# Mutating a nanobody against a DUF86 protein

The target is a DUF86 domain-containing protein from Methanoplanus, and the binder is a nanobody. All structures and effects described here come from computer prediction, not measurement.

Target sequence: MGTEYDRTFTILSNIKKYYREYEEITGEGGIPKRDEVLRYHSVSMILFTLMNLSFELGEEIISIKKLEIPRSYRDIFNVLSNAGLISEDLKGKMSSFVFYRNQLAHQYATFDEADLGIISENIDSLCDFVSLMAEIIAEDN

Starting nanobody: QVQLVESGGGLVQAGGSLRLSCAASGSISSAILTGWYRQAPGKQRELVAAIDLLGIPIYADSVKGRFTLSRDNAKNTVYLQMNSLKPEDTAVYYCNVFQRKNYWGQGTQVTVSS

Co-folded model of the target and the binder:
């Protein structure tokens, strides 16, 4: 038997990997400008990946807890908040990451370092979400 | 299998300090949570401090500002610096590593006298 948490462990491992890469790139020089081509596209893809993995983590917790199936990425956080697993404040912050994830996915040509800056300034909220999900997984195991 | 060995507990007067150590027998680099719980007689075990998979520390409200968690990855060792100790901090302190399952040390007694 794979545990019902096998997929969540994989998602967490990937989040750790990409978060470390994010820290390595931004720890010196901060958020790259568009003309820093290698750093700019690397950070953009890393942040895109971190947001997607965090949303997937939320979906896995919903499935394991047998909560209402979400209809959209934004609905993930509504379901988690209604179940008391995240605060209303954290729900709002995670919902804003859905907006930036969609900008990266669909409007990359106009996405810029100001948008990256906003994501980076709020990355602590993404980390808080991951930490709460990790605590839930630890308590259930 | 991860074996956890705590040390550094003991008797201390209120206002004093202790430093707890937890040595792991193997790599804990893939741990989701690493830290310390405590249990006082007649009470449920409670989280004191942990470092998550992203390296971010989590502290119980009752210990914020007084306790500091740190990790030495080269030595596979986790430390809890406990300052400004109060009688309410008296408990058995357990090292914990969550790495797909929970691993626990045997505990170390901390007794804070007034």
């Amino acid at each position: 038997m794979g545990t019902e948490y096998d997929r969540t462990f994989t998602i967490l491992s990937n989040i750790k990997k990409y978060y470390r890469e994010y820290e390595e790139i931004t720890g010196e020089g901060g958020i790259p400008k568009r003309d820093e081509v290698l750093r700019y596209h690397s950070v953009s893809m890393i942040l895109f990946t971190l947001m997607n993995l965090s949303f997937e983590l939320g979906e896995e917790i919903i499935s394991i807890k047998k909560l209402e199936i979400p209809r959209s990425y934004r609905d993930i956080f509504n379901v988690l908040s209604n179940a008391g697993l995240i605060s209303e404040d954290l729900k709002g912050k995670m919902s804003s990451f859905v907006f930036y994830r969609n900008q990266l996915a669909h409007q990359y040509a106009t996405f810029d370092e100001a948008d990256l800056g906003i994501i980076s300034e709020n990355i602590d909220s993404l980390c808080d979400f991951v930490s709460l999900m990790a605590e839930i997984i630890a308590e259930d195991n | 299998q991860v074996q956890l060995v705590e040390s550094g507990g003991g008797l201390v007067q209120a206002g004093g300090s202790l430093r707890l150590s937890c040595a792991a027998s193997g790599s804990i680099s893939s741990a989701i949570l690493t830290g310390w719980y405590r249990q006082a007689p007649g009470k449920q075990r409670e989280l004191v401090a942990a470092i998550d998979l992203l390296g971010i520390p989590i502290y119980a409200d009752s210990v914020k500002g007084r306790f500091t968690l740190s990790r030495d990855n080269a030595k596979n060792t986790v430390y809890l610096q406990m300052n400004s100790l109060k009688p309410e901090d008296t408990a058995v302190y357990y090292c914990n590593v969550f790495q797909r399952k929970n691993y626990w040390g045997q505990g170390t007694q901390v007794t804070v006298s007034s």

Residues are numbered sequentially along each chain, not by an antibody scheme. The starting design sits on a mostly helical patch. Its CDR1 loop (including positions 29 to 33) reaches target F9, L12, K16, A134 and E135. CDR2 (52 to 58) runs from target Y19 and C127 to E135, while CDR3 (98 to 102) meets target D6, F9 and I137 to N141.

Each mutant is made from, and compared with, the best design so far. Mutations are always in the binder and come in pairs, so their individual effects are uncertain.

## L to I at positions 33 and 53

Problem: L33 packs against target E135, and L53 against target L12 and K16. Is this mutant a weaker or stronger predicted partner?

Solution: Much weaker, with no reliable pose. Isoleucine branches closer to the backbone than leucine, so shape may matter as well as hydrophobicity.

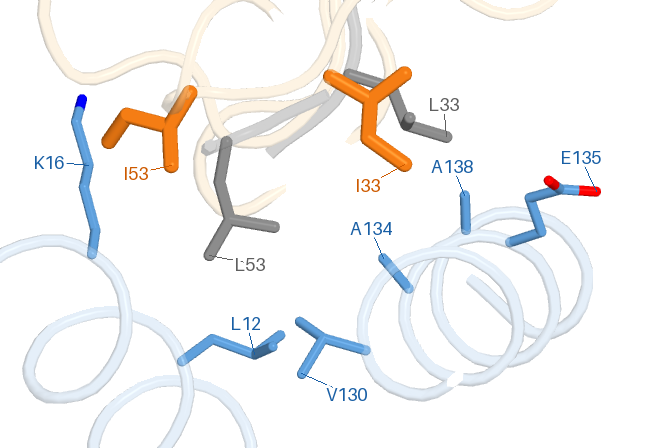
L to I at positions 33 and 53, overlaid on the earlier pose near target L12, K16 and E135, with old side chains gray, new ones orange and target residues blue. Here and below, any dashes link polar atoms that lie close in one sampled model; only those that persist from model to model count as bonds in the text.

## D to N at position 52, L to S at position 54

Problem: D52 hydrogen-bonds to target S131, and L54 contacts target I15, Y19, C127 and V130. Would the modelled mutant bind better or worse?

Solution: Far worse, and its placement is uncertain. Asparagine can still hydrogen-bond, but small, polar serine probably cannot cover leucine's largely hydrophobic patch.

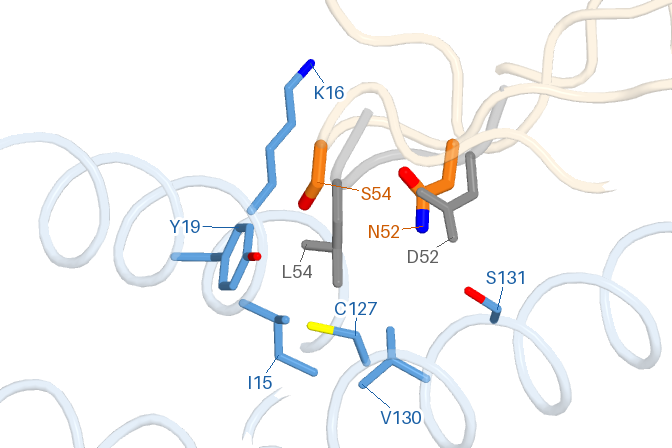
D to N at position 52 and L to S at position 54, overlaid on the earlier pose near target Y19 and S131.

## S to K at position 29, F to Y at position 98

Problem: S29 makes a backbone hydrogen bond with target K16, and F98 rests on target F9, I137, A138 and N141. True or false: these mutations cost predicted binding.

Solution: True, and no dependable pose emerges. Lysine may repel target K16, or tyrosine's hydroxyl may suit its mostly nonpolar surroundings poorly.

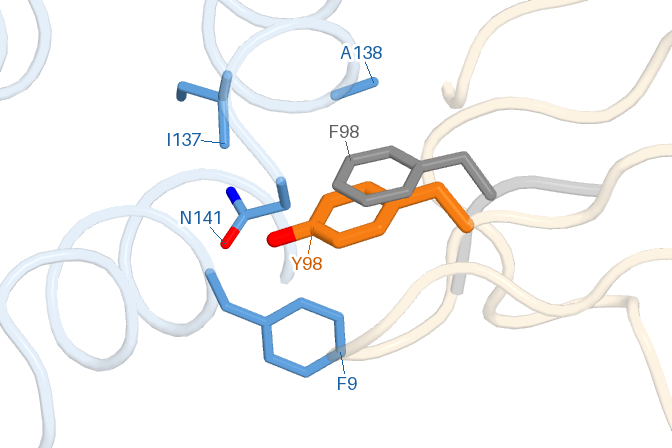
F to Y at position 98, with target F9, I137, A138 and N141.

## L to M at position 33, R to K at position 100

Problem: L33 touches target E135, while R100 forms a salt bridge with target D6 and lies against target F9. Do the mutations impair predicted binding?

Solution: Yes, severely, leaving the pose unresolved. Lysine keeps the charge but lacks arginine's reach and flat tip, and flexible methionine may pack differently.

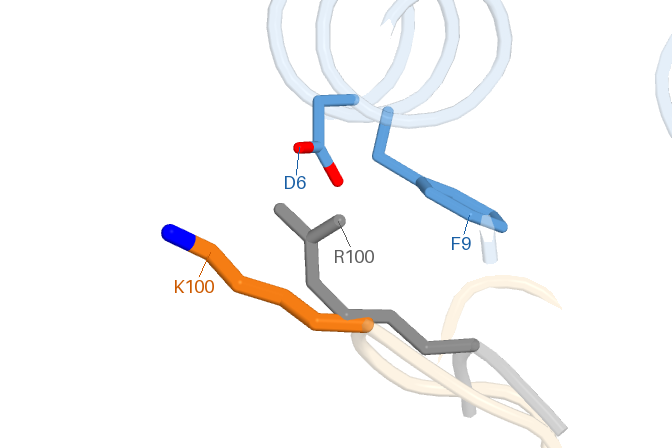
R to K at position 100, with target D6 and F9.

## D to Y at position 52, R to G at position 100

Problem: D52 bonds to target S131, and R100 engages target D6 and F9. What is the expected binding outcome?

Solution: Probably greatly diminished binding, with no trustworthy pose. Glycine cannot form a salt bridge, and tyrosine may crowd target S131.

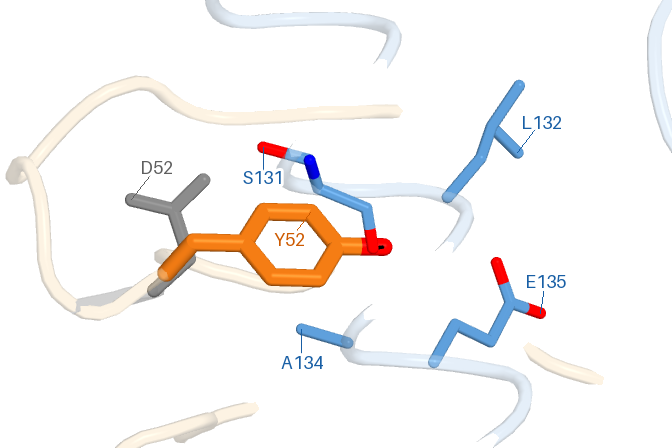
D to Y at position 52, with target S131, L132, A134 and E135.

## L to N at position 33, R to L at position 100

Problem: L33 leans on target E135, and R100 pairs with target D6. Does predicted binding improve or worsen?

Solution: It worsens sharply, and the binder finds no clear position. Losing the charge pair or making position 33 polar could be responsible.

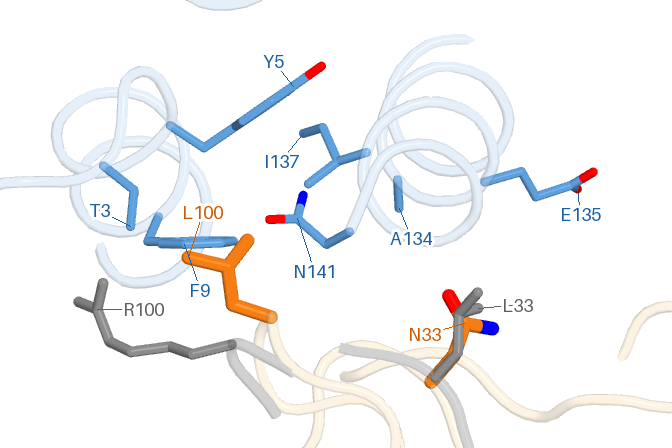
L to N at position 33 and R to L at position 100, overlaid on the earlier pose near target F9 and E135.

## D to G at position 52, F to Y at position 98

Problem: D52 bonds to target S131, and F98 sits by target F9 and I137. Is the mutant a weaker or stronger predicted partner?

Solution: Far weaker, without a credible pose. Glycine has no side chain to offer target S131, and tyrosine's hydroxyl is again a suspect.

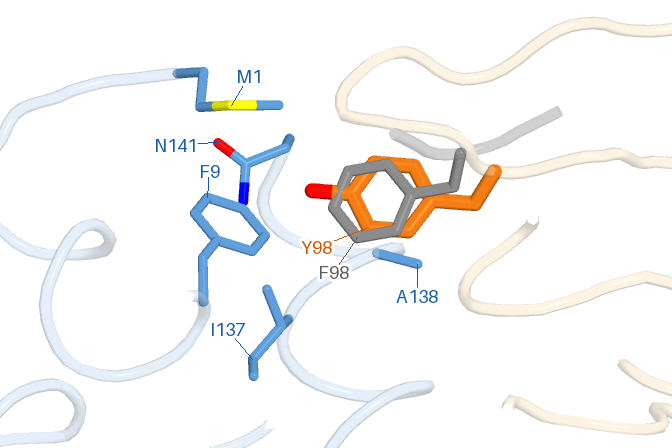
F to Y at position 98, with target F9, I137 and A138.

## S to E at position 29, L to F at position 53

Problem: The backbone of S29 bonds to target K16, and L53 touches target L12 and K16. Would the modelled mutant bind better or worse?

Solution: Much worse, with no settled pose. The contacts do not explain this, since an acid near lysine and a ring near leucine both seem reasonable.

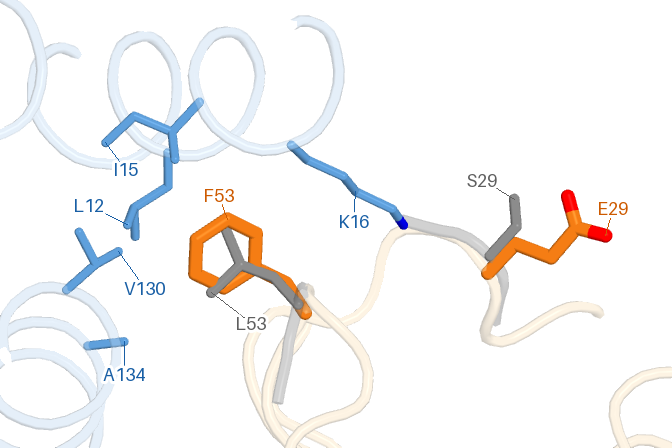
S to E at position 29 and L to F at position 53, with target L12, I15 and K16.

## S to D at position 29, D to Q at position 52

Problem: S29 and D52 hydrogen-bond to target K16 and S131, respectively. True or false: these mutations cost predicted binding.

Solution: True, a great deal, and placement is unreliable. Glutamine may be too long to keep the bond to target S131.

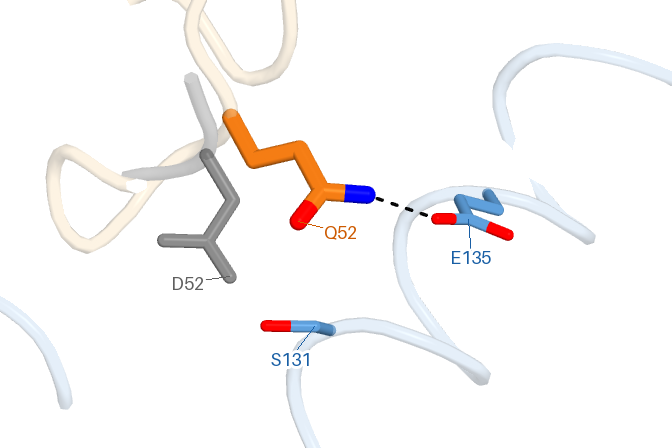
D to Q at position 52, with target S131 and E135.

## I to W at position 32, D to H at position 52

Problem: I32 nestles against target F9, L12 and A134, while D52 bonds to target S131. Do the mutations impair predicted binding?

Solution: Yes, heavily, with no convincing pose. Either ring may be too bulky for its site.

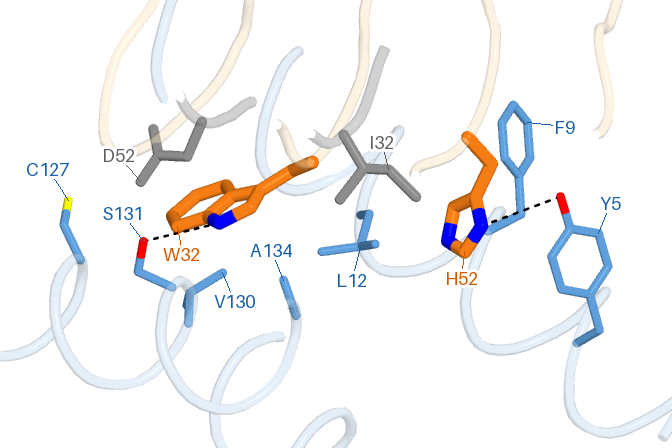
I to W at position 32 and D to H at position 52, with target F9, L12 and S131.

## I to E at position 32, L to T at position 54

Problem: I32 contacts target F9, L12 and A134, and L54 target I15, Y19, C127 and V130. What is the expected binding outcome?

Solution: Probably much diminished binding, with the pose in doubt. Both mutations put polar groups against hydrophobic surface, a plausible cost. The starting design remains the best so far.

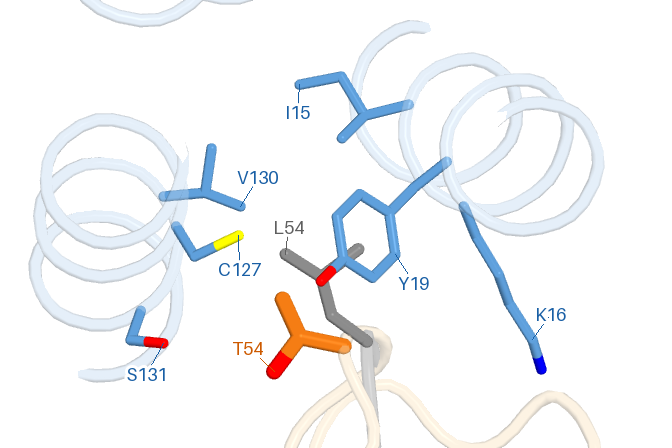
L to T at position 54, overlaid on the earlier pose near target I15, Y19 and V130.

## S to D at position 30, D to N at position 52

Problem: S30 only grazes target K16, and D52 bonds to target S131. Does predicted binding improve or worsen?

Solution: It improves greatly, and both mutations carry forward. D30 forms a salt bridge with target K16, the likely source of the gain, while N52 keeps the bond to target S131. This also suggests that serine at position 54 was the trouble when N52 was tried earlier.

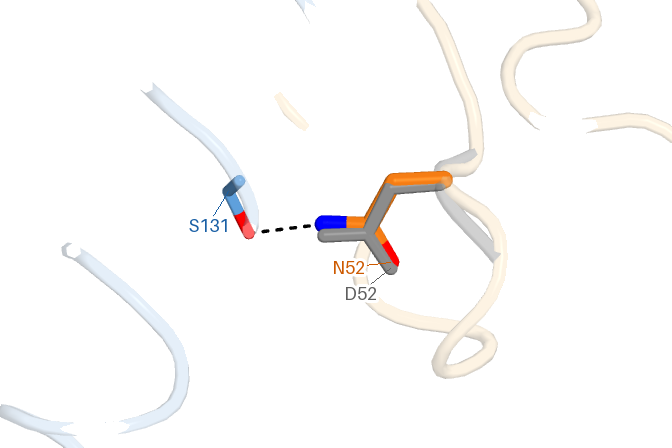
D to N at position 52, with target S131.

## L to V at position 54, F to D at position 98

Problem: L54 now touches target Y19, C127 and V130, and F98 covers target F9, I137, A138 and N141. Is the mutant a weaker or stronger predicted partner?

Solution: Much weaker, with no reliable placement. Valine shortens one hydrophobic contact and aspartate puts charge into another, so both probably hurt.

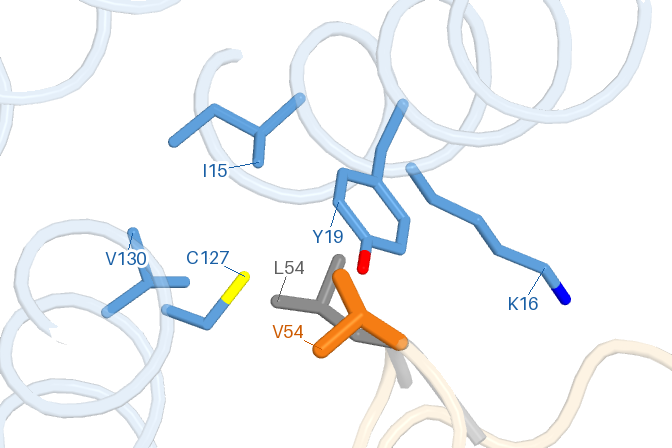
L to V at position 54, overlaid on the earlier pose near target Y19, C127 and V130.

## L to F at position 53, I to K at position 58

Problem: L53 contacts target L12 and K16, and I58 lies against target E135. Would the modelled mutant bind better or worse?

Solution: Better, and both mutations are kept. F53 adds target I15, V130 and A134 to its contacts, and K58 forms a salt bridge with target E135. Binder I32 loses target A134 and binder L54 loses target V130, so the ring appears to take over their packing. F53 fared badly with a different partner mutation in the starting design, so context seems to matter.

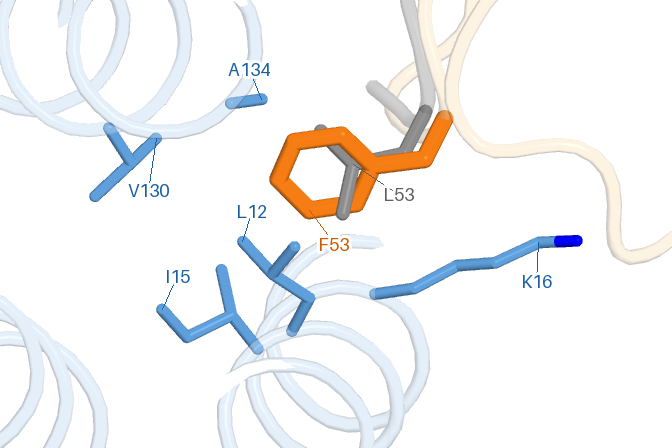
L to F at position 53, with target L12, I15, K16, V130 and A134.

## F to Q at position 53, K to R at position 58

Problem: F53 spans target L12, I15, K16, V130 and A134, and K58 pairs with target E135. True or false: these mutations cost predicted binding.

Solution: True. Q53 reaches only target L12 and K16, whereas R58 keeps the salt bridge and adds target S131 and L132. Binder L33 gains target A134 and binder L54 gains target K16, but this apparently cannot make up for the lost ring.

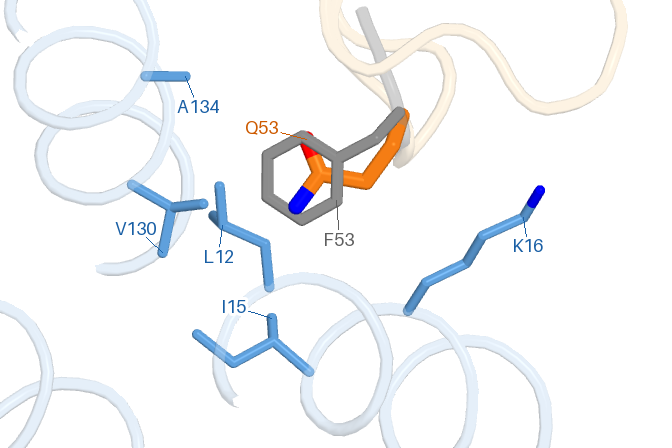
F to Q at position 53, with target L12, I15, K16, V130 and A134.

## S to E at position 29, N to H at position 102

Problem: S29 bonds through its backbone to target K16, and N102 bonds to the backbone of target A138 and N141. Do the mutations impair predicted binding?

Solution: No, they improve it, and both carry forward. E29 retains the backbone bond. H102 keeps only the bond to target A138 but also packs against that residue, while binder L33 leaves target E135. The added packing, or extra negative charge near target K16, may help. Like F53, E29 now features in an improvement despite their poor showing as a pair.

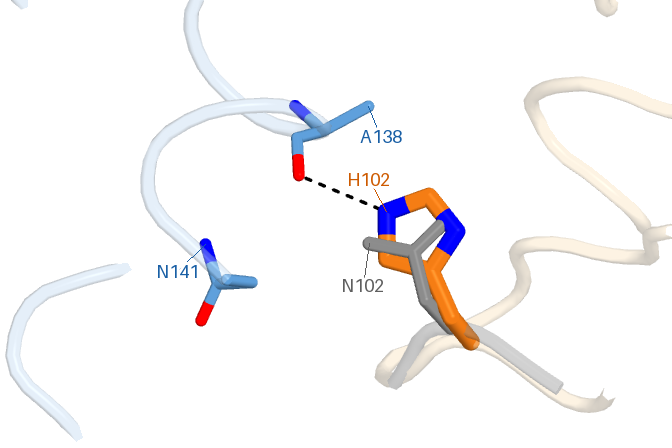
N to H at position 102, with target A138 and N141.

## F to N at position 53, H to L at position 102

Problem: F53 covers the patch around target L12 and V130, and H102 bonds to and packs against target A138. What is the expected binding outcome?

Solution: Probably far poorer binding, with no dependable pose. Asparagine likely leaves that patch underfilled, and leucine's side chain cannot hydrogen-bond.

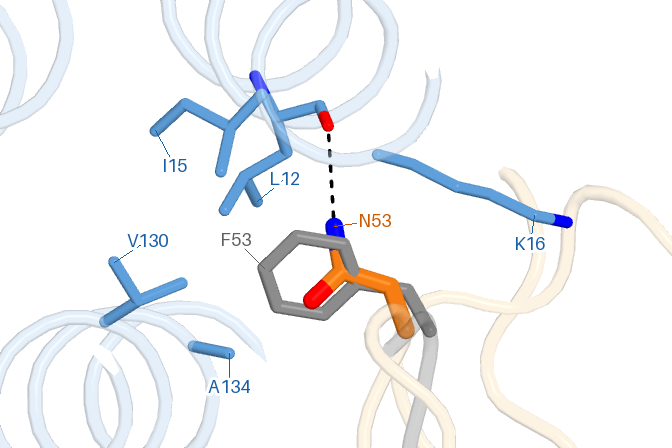
F to N at position 53, with target L12, I15, K16, V130 and A134.

## L to F at position 54, R to S at position 100

Problem: L54 touches target Y19 and C127, and R100 engages target D6 and F9. Does predicted binding improve or worsen?

Solution: It worsens. F54 adds target I15 and V130, but binder F53 loses target V130 and A134, as though the rings compete. S100 still touches target F9 but gives up the salt bridge, another likely cost.

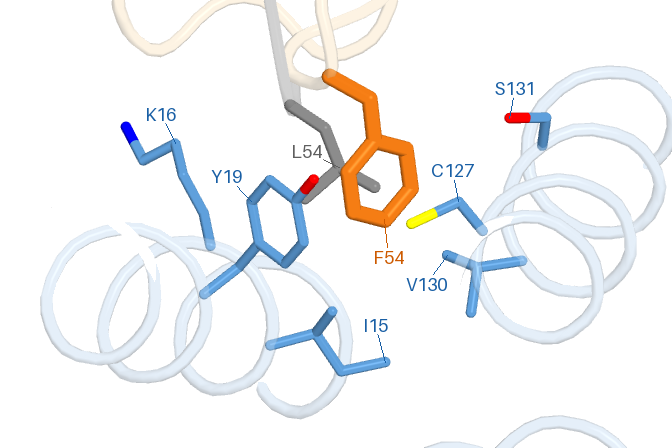
L to F at position 54, with target I15, Y19, C127 and V130.

## The best design and what the target wants

The best design carries E29, D30, N52, F53, K58 and H102. Its modelled interface is confident, and its predicted binding is far better than the start's.

Final nanobody: QVQLVESGGGLVQAGGSLRLSCAASGSIEDAILTGWYRQAPGKQRELVAAINFLGIPKYADSVKGRFTLSRDNAKNTVYLQMNSLKPEDTAVYYCNVFQRKHYWGQGTQVTVSS

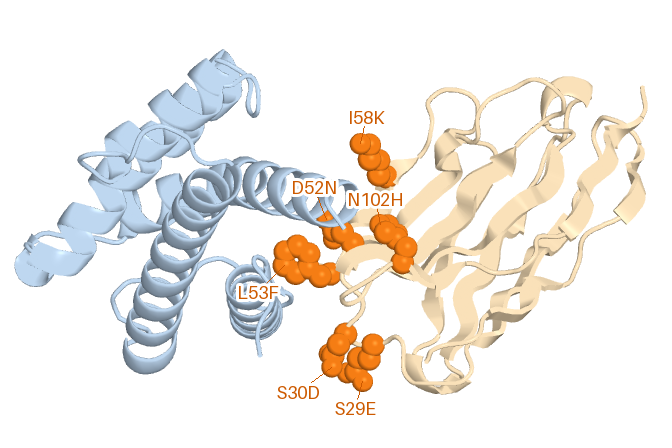
The final complex, with the target pale blue, the binder pale orange and mutated side chains as orange spheres.

The predictions favor a hydrophobic center: binder I32 and F98 around target F9, F53 across target L12, I15, V130 and A134, and L54 and I56 by target C127. Around it they favor complementary charges, with binder D30 facing target K16, K58 facing target E135 and R100 facing target D6. Hydrogen bonds complete the interface, from a compact N52 to target S131, H102 to the backbone of target A138, and the backbone of E29 to target K16.

The predictions argue against polar replacements at binder positions 32, 53, 54 and 98, glycine or larger residues at 52, and replacing L33, L54 or R100, even conservatively. These cautions all rest on paired mutations, and a residue that disappoints in one combination may serve in another.